# Side-chain swaps in a nanobody against a LysR-family protein

The target is a regulatory helix-turn-helix protein of the LysR family from Pseudomonadota, and the sequence used here may be a single domain of it. The site is a mostly helical surface with a short loop, where hydrophobic side chains lie alongside charged ones.

Target sequence: MGLDDALIFTRVVEQHSFTSAAVTLGMQKSTVSRRIAQLEERLGVRLLNRTTRKLRLTEVGQAYYERCRQIM

Starting nanobody (VHH): EVQVVESGGGLVQPGGSLRLSCAASGFSSSLSILYMGWYRQAPGNQHERVAIITNGGVTGYPDSVKGRFTISRDNAKNTGYLQMNSLKSEDTAVYYCATVLISLSGSLTRYWGQGTQVTVSS

Computed backbone of the complex, before any changes:
Amino acid sequence: MGLDDALIFTRVVEQHSFTSAAVTLGMQKSTVSRRIAQLEERLGVRLLNRTTRKLRLTEVGQAYYERCRQIM
Amino acid sequence: EVQVVESGGGLVQPGGSLRLSCAASGFSSSLSILYMGWYRQAPGNQHERVAIITNGGVTGYPDSVKGRFTISRDNAKNTGYLQMNSLKSEDTAVYYCATVLISLSGSLTRYWGQGTQVTVSS
């Protein structure tokens, strides 16, 4: 596994933007989006609300983000 | 080895109640529960999530069970509970507990129980 899913997810949340996170991580936006979608598929739950103009965390997304911050 | 075990299923009349339990065990203190969820599957249907509770105690329910089902946790026992009130025949299903563990590095793994049958019938 290249970059950690935790790192990728955390950057997206902190920068409120897939595009900004991708730039910071040295990744393409499509790769960032795909990695988060694959994580959500593996978990069977959404972490991010993808239907709004603003990026929002789901309940599980918030819990994961808070735990990831503690790790980092 | 990590185990997730459901209990509390059974036969109940419409309007009745059941309380399901989900016990998670067999993991080191370097792992912790991020969330627990309850899912159900009736014959011929897809899995439906009916409740979720996070490590911080935030809960979620779909409209089909909201107001009738309540999820809770006892963090000291790594056990979750699903209180099901005002049960209807359409609640008949196998109920599965899913527990997601998070590692010190942020890795997530989901573990399923074997399922417990809930039957709501006259």

Residues are numbered sequentially along each chain, without an antibody numbering scheme. In the starting nanobody, CDR1 rests Leu34 against the target's Ala63 and Tyr64, and Tyr35 against its Val45 and Val60. CDR2 meets the target's Glu59 through Thr54 and Val58. In CDR3, Val100, Leu108 and Arg110 gather around the target's Leu43, while Ile102 lies against its Tyr64 and Arg67.

Each variant is made from the template, meaning the best design so far, and compared with it. All structures are models, and every effect on binding is an estimate that no experiment has tested.

1. R110H, in CDR3, is predicted to be harmful. The binder's Arg110 lies against the target's Leu43 and donates a hydrogen bond to its backbone. Histidine is shorter and usually uncharged, so it may lack the reach for this role, though the variant has no reliable pose in which to check. The starting design remains the template.

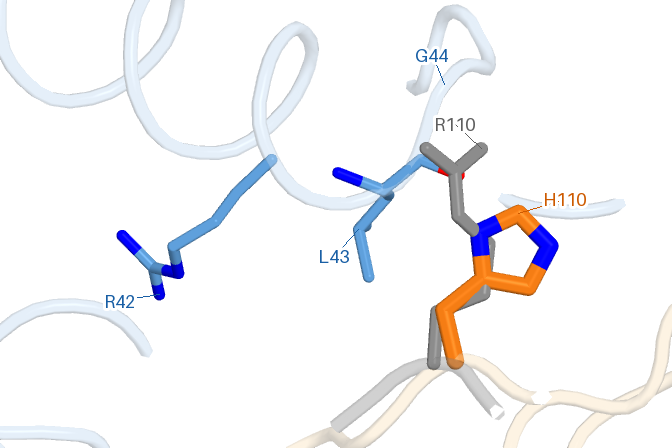
R110H beside target Arg42, Leu43 and Gly44, with the old side chain in gray, the new one in orange and target residues in blue. Throughout, dashed lines are the polar contacts of just the one model drawn; the text goes by what most predictions agree on, which may be fewer bonds.

2. R110W puts tryptophan at the same position and is also predicted to be harmful. Again the nanobody cannot be placed with confidence. A large ring offers plenty of surface for the target's Leu43, so bulk alone seems a poor substitute for arginine's flexible stem and charged tip. Arg110 stays.

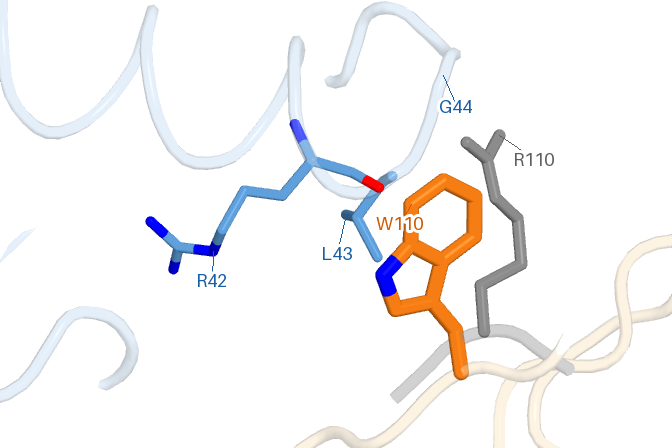
R110W with target Arg42, Leu43 and Gly44.

3. The CDR3 pair G106A and L108I is predicted to be harmless, ranking about level with the template. The binder's Ala106 loses glycine's backbone hydrogen bond to target Tyr64 and only grazes the surface. Its Ile108 keeps leucine's contacts with target Leu43 and Tyr64 and adds Leu39, while its Arg110 loses the bond to Leu43. Extra packing may offset the missing bonds. Neither swap is kept.

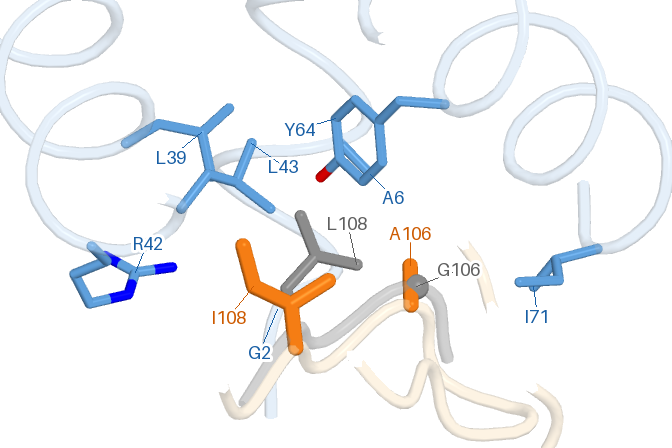
L108I and G106A among target Gly2, Ala6, Leu39, Arg42, Leu43, Tyr64 and Ile71.

4. In CDR1, S32D and Y35F together are predicted to be very helpful. The binder's Ser32 hardly reaches target Arg67, whereas Asp32 rests against it and forms a salt bridge. Phe35 gives up tyrosine's hydrogen bond to the target's Leu43 backbone but still covers its Val45 and Val60. The binder's Arg110 also gains a bond to the backbone of target Arg42. The charge pair is a plausible source of the gain, although neither swap is tested alone. Both enter the template.

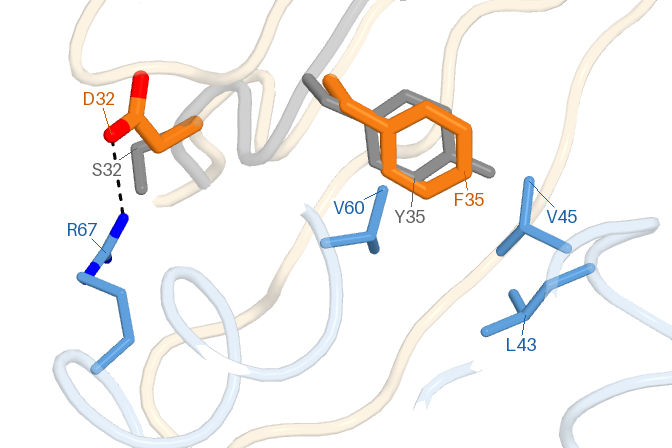
Y35F and S32D with target Leu43, Val45, Val60 and Arg67.

5. Combining F35P in CDR1 with T54I and T59S in CDR2 is predicted to be very harmful. No dependable pose emerges. In the template, Phe35 covers target Val45 and Val60, Thr54 meets target Glu59 and Ala63, and Thr59 is peripheral. Proline removes the aromatic ring and constrains the backbone, making it a suspect, but the effects cannot be separated. The template stands.

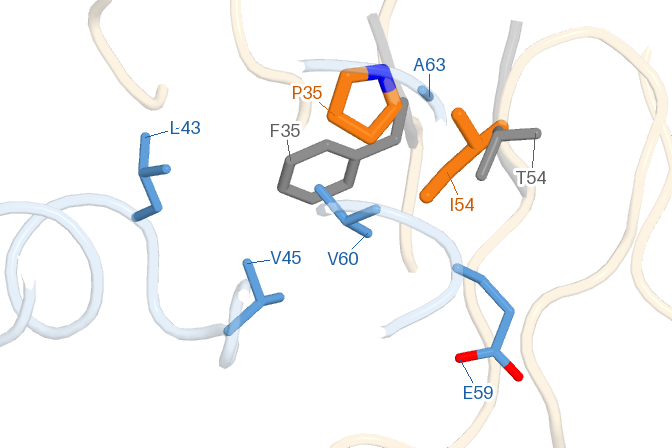
T54I and F35P, laid onto the template's pose, with target Leu43, Val45, Glu59, Val60 and Ala63.

6. S103W, in CDR3, is predicted to be harmful. Like serine, the much larger tryptophan only skims target Ile71, so its ring finds little to bury itself against. Elsewhere, the binder's Ile102 gains contact with Ile71 and its Thr54 loses contact with target Glu59. These small shifts do not clearly explain the result, and Ser103 is retained.

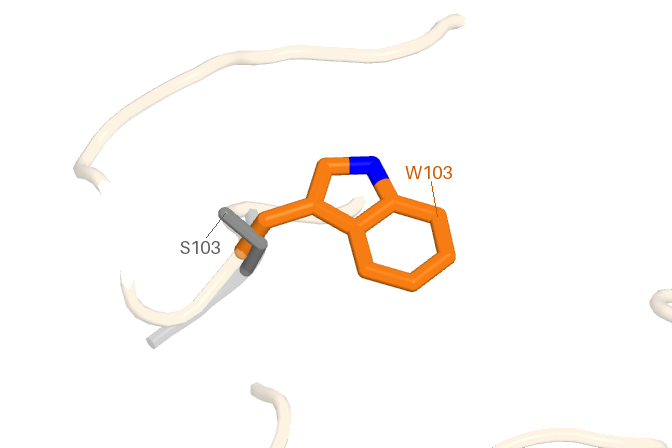
S103W, with no target residue close enough to be drawn.

7. The CDR2 swap G60N is predicted to be helpful. The binder's Gly60 scarcely meets target Glu59, while Asn60 lies against it and forms a hydrogen bond. An amide is a natural donor for a carboxylate, and since this swap comes alone, the new contact is the likely reason. Asn60 joins the template.

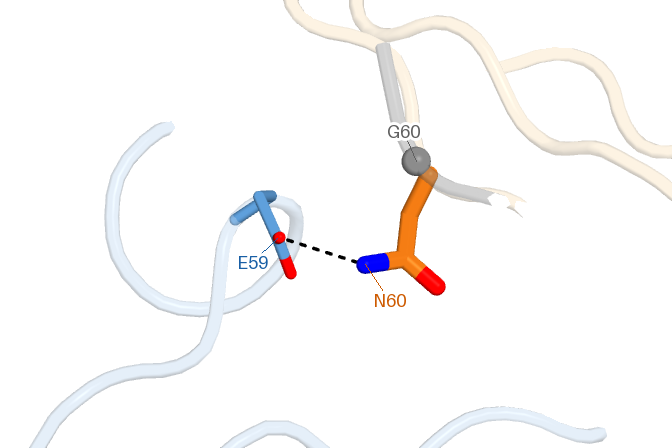
G60N beside target Glu59.

8. N60Q in CDR2 and I102L in CDR3 are jointly predicted to be very harmful. The binder's Gln60 still bonds to target Glu59 but no longer nestles against it, and its Leu102 meets target Tyr64 and Arg67 as isoleucine does. A hydrogen bond from framework Tyr39 to the target's Gly44 backbone also disappears. Exact shape may matter, though the contacts only partly account for so large a drop. Both swaps are dropped.

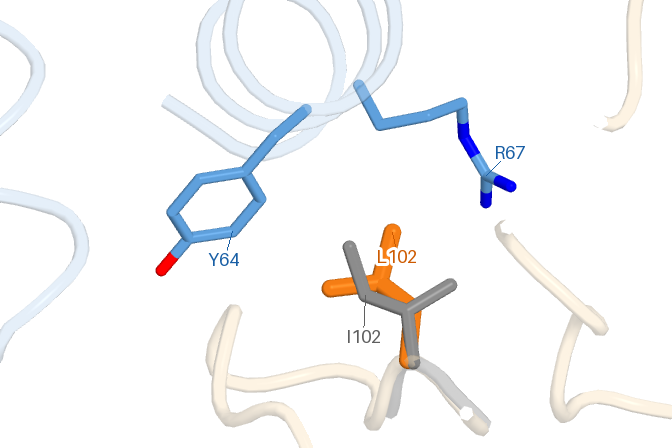
I102L with target Tyr64 and Arg67.

9. A variant carrying L34W in CDR1 with T54N and T59K in CDR2 is predicted to be very harmful. Its placement on the target is uncertain. The template's Leu34 and Thr54 both lie against target Ala63, where tryptophan may be too bulky and asparagine may pack less well than threonine. The part played by Lys59, at the binder's rim, is unknown. Nothing carries forward.

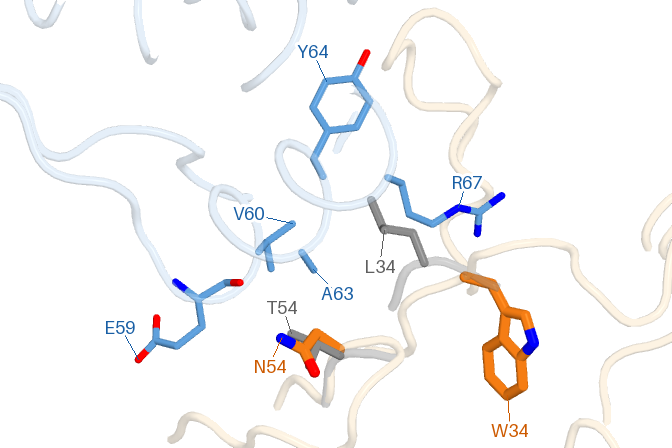
T54N and L34W, laid onto the template's pose, with target Glu59, Val60, Ala63, Tyr64 and Arg67.

10. N55F, in CDR2, is predicted to be harmful. The binder's Asn55 brushes target Ala63 and Arg67, while Phe55 brushes only Arg67, and the bond from framework Tyr39 to target Gly44 is lost. The swap appears to leave a hydrophobic ring at a charged edge with little packing in return. The template keeps Asn55.

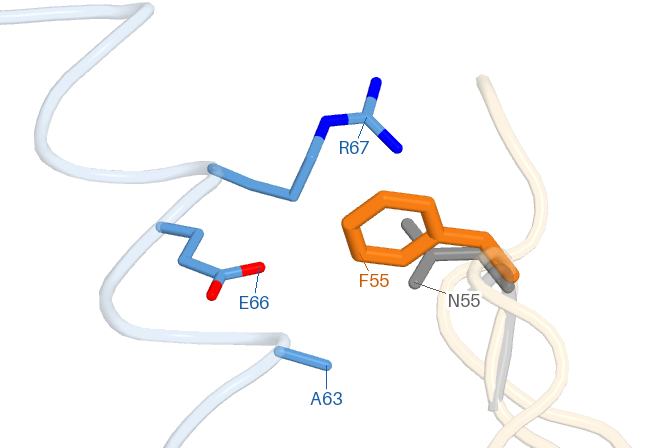
N55F near target Ala63, Glu66 and Arg67.

11. The neighboring CDR3 swaps S105V and G106D are predicted to be very harmful. In the template, Ser105 lightly touches target Ala6 and Ile71, and the Gly106 backbone bonds to target Tyr64. The variant yields no trustworthy pose. A negative charge beside this largely nonpolar patch could be costly, and valine could also alter the loop. Neither is adopted.

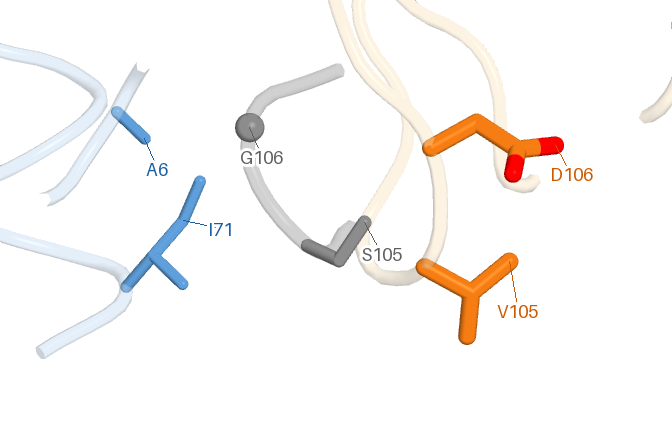
G106D and S105V, laid onto the template's pose, with target Ala6 and Ile71.

12. N55Q in CDR2, with S105M and R110I in CDR3, is predicted to be harmful. The binder's Gln55 gains a hydrogen bond to target Arg67, and its Met105 stays as peripheral as serine. Ile110 still contacts target Leu43, but its side chain cannot make arginine's bonds to the Arg42 and Leu43 backbone. That loss may outweigh the new bond. The template is unchanged.

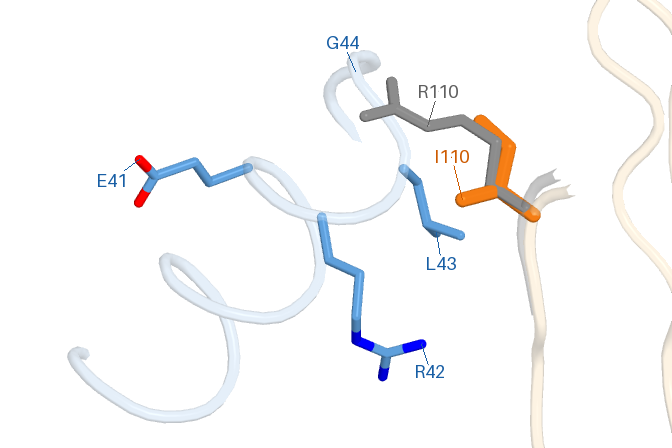
R110I with target Glu41, Arg42, Leu43 and Gly44.

13. Within CDR3, the set S105A, L108Y and R110D is predicted to be very harmful. Modeling does not settle on a pose, so any explanation is tentative. Tyrosine may crowd the spot where the binder's Leu108 meets target Leu43 and Tyr64, and aspartate cannot donate the hydrogen bonds that Arg110 gives the target's backbone. The variant is set aside.

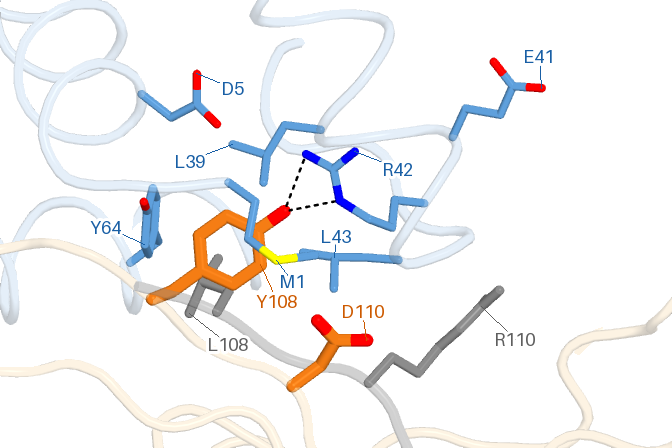
L108Y and R110D with target Met1, Asp5, Leu39, Glu41, Arg42, Leu43 and Tyr64.

14. L104S, in CDR3, is predicted to be harmless, with no real change either way. Both leucine and serine make only glancing contact with target Ile71. Trading a hydrophobic side chain for a small polar one at no apparent cost suggests that this position contributes little to the interface. The template retains Leu104.

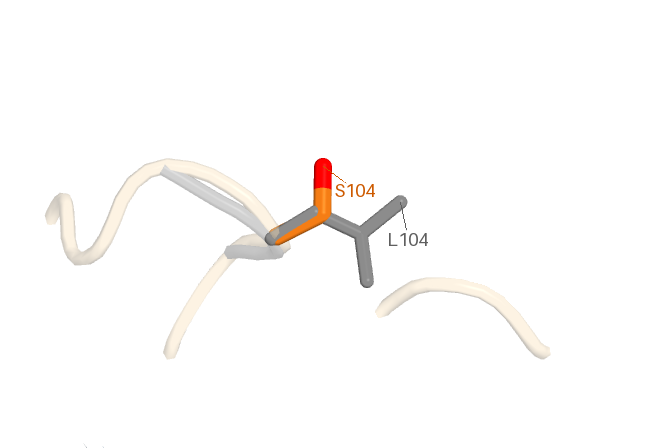
L104S, with no target residue near enough to appear.

15. Pairing L34I in CDR1 with S105N in CDR3 is predicted to be very harmful. The binder's Ile34 keeps leucine's partners, target Ala63 and Tyr64, while its Asn105 merely grazes target Gly2, Leu3 and Ile71. The contacts do not explain the drop. Isoleucine branches closer to the backbone and might fit less comfortably, but that swap is not isolated. Neither is kept.

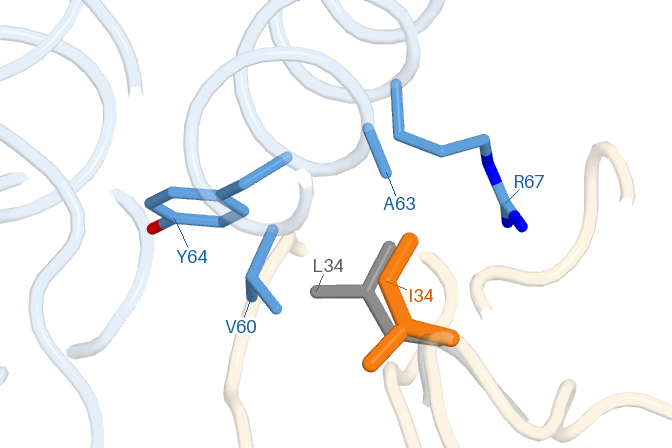
L34I with target Val60, Ala63, Tyr64 and Arg67.

16. L34F and F35V, side by side in CDR1, are predicted to be very harmful. The binder's Phe34 adds target Leu43 and Val60 to leucine's contacts, but Val35 loses the ring's hold on target Val45 and Val60. The binder's Leu108 picks up target Leu39, while its Thr54 and Asn60 let go of target Glu59. Moving the ring along by one position seems to disturb the fit as far away as CDR2. The template stays as it is.

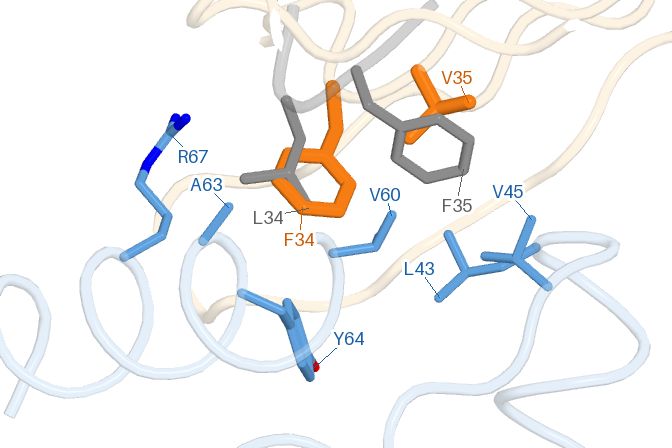
L34F and F35V among target Leu43, Val45, Val60, Ala63, Tyr64 and Arg67.

17. N55D and N60S in CDR2, together with G106L in CDR3, are predicted to be helpful. The binder's Asp55 turns a faint contact with target Arg67 into a salt bridge. Its Leu106 preserves the backbone bond to target Tyr64 and lays a side chain against target Ala6, Arg67, Cys68, Ile71 and Met72. Ser60 gives up asparagine's bond and packing with target Glu59. The charge pair and hydrophobic contact plausibly outweigh that loss, though no single swap can take the credit. All three enter the template.

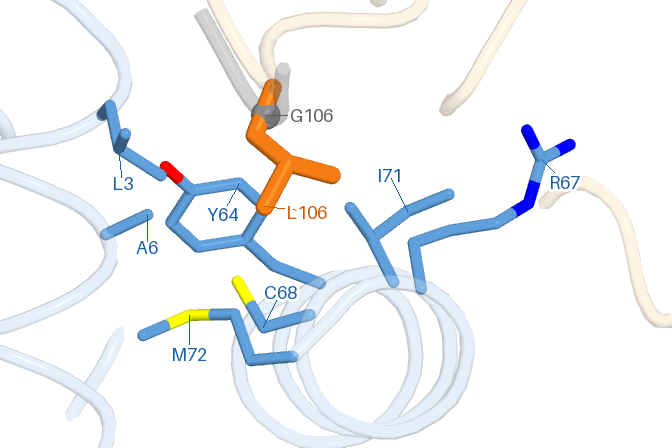
G106L among target Leu3, Ala6, Tyr64, Arg67, Cys68, Ile71 and Met72.

18. The CDR3 combination L106Q, L108V and R110Y is predicted to be very harmful. It has no reliable pose, and each swap alters a residue that grips the target in the template. Glutamine brings polarity to the patch around target Ile71, valine has less reach toward target Leu43 and Tyr64, and tyrosine is unlikely to reproduce arginine's bonds. Any of these could contribute, and none is kept.

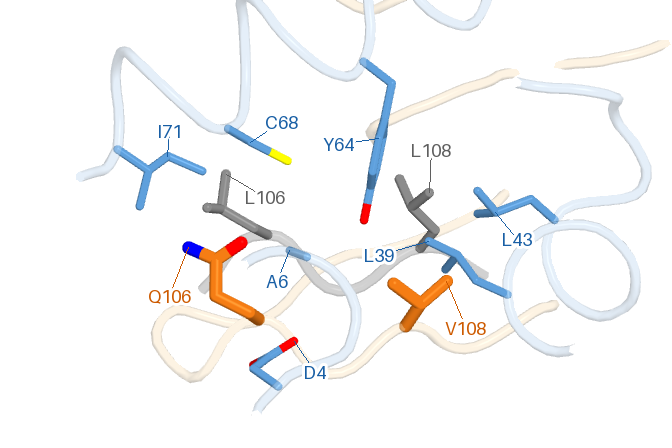
L106Q and L108V with target Asp4, Ala6, Leu39, Leu43, Tyr64, Cys68 and Ile71.

19. S107G, in CDR3, is predicted to be harmful. Either residue only just reaches target Gly2, and the binder's Ile52 even gains contact with target Val45, so the contacts offer no explanation. Glycine may loosen the loop between the binder's Leu106 and Leu108. Ser107 stays.

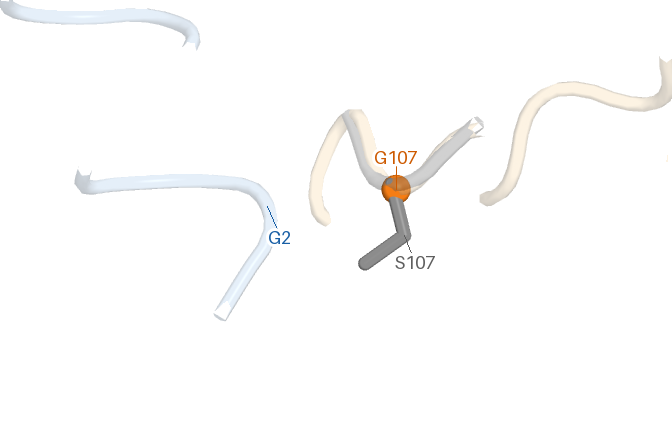
S107G beside target Gly2.

The best design overall is variant 17, which is predicted to bind far better than the start and has a confidently modeled interface. It carries S32D, Y35F, N55D, G60S (by way of asparagine) and G106L.

Final sequence: EVQVVESGGGLVQPGGSLRLSCAASGFSSSLDILFMGWYRQAPGNQHERVAIITDGGVTSYPDSVKGRFTISRDNAKNTGYLQMNSLKSEDTAVYYCATVLISLSLSLTRYWGQGTQVTVSS

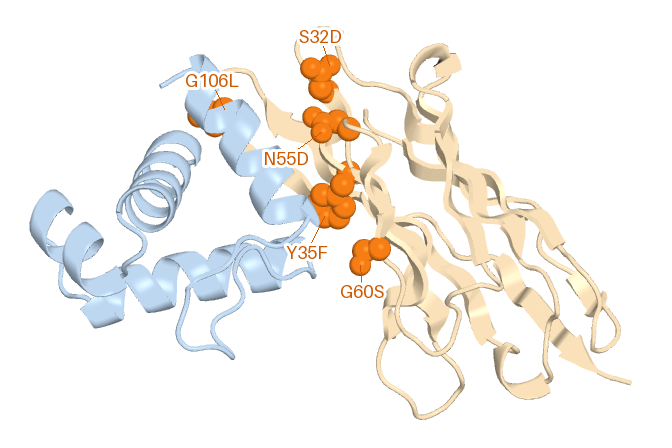
The whole final complex, with the target in pale blue, the binder in pale orange and the side chains that differ from the start as orange spheres.

Against this target, the predictions favor a closely fitted hydrophobic center with polar contacts around it. The binder's center has leucine at 34 against target Ala63 and Tyr64, and an aromatic ring at 35 over target Val45 and Val60. Its aliphatic Val100, Ile102 and Leu108 cover the surface around target Leu43 and Tyr64, and leucine at 106 extends that cover toward target Cys68, Ile71 and Met72.

At the edges, the favored design pairs aspartates at 32 and 55 with target Arg67, while its Arg110 and Tyr39 donate hydrogen bonds to the target's backbone from Arg42 to Gly44. Its Thr54 and Val58 rest against target Glu59. Asparagine at 60 is predicted to help there too, although the best design does without it.

The predictions disfavor replacing the binder's Arg110, placing large rings at 55 or 103, and putting glycine at 107. Variants that reshape Leu34 or Ile102, remove the ring at 35 or make 106 polar also fare poorly, though that evidence comes only from combined swaps.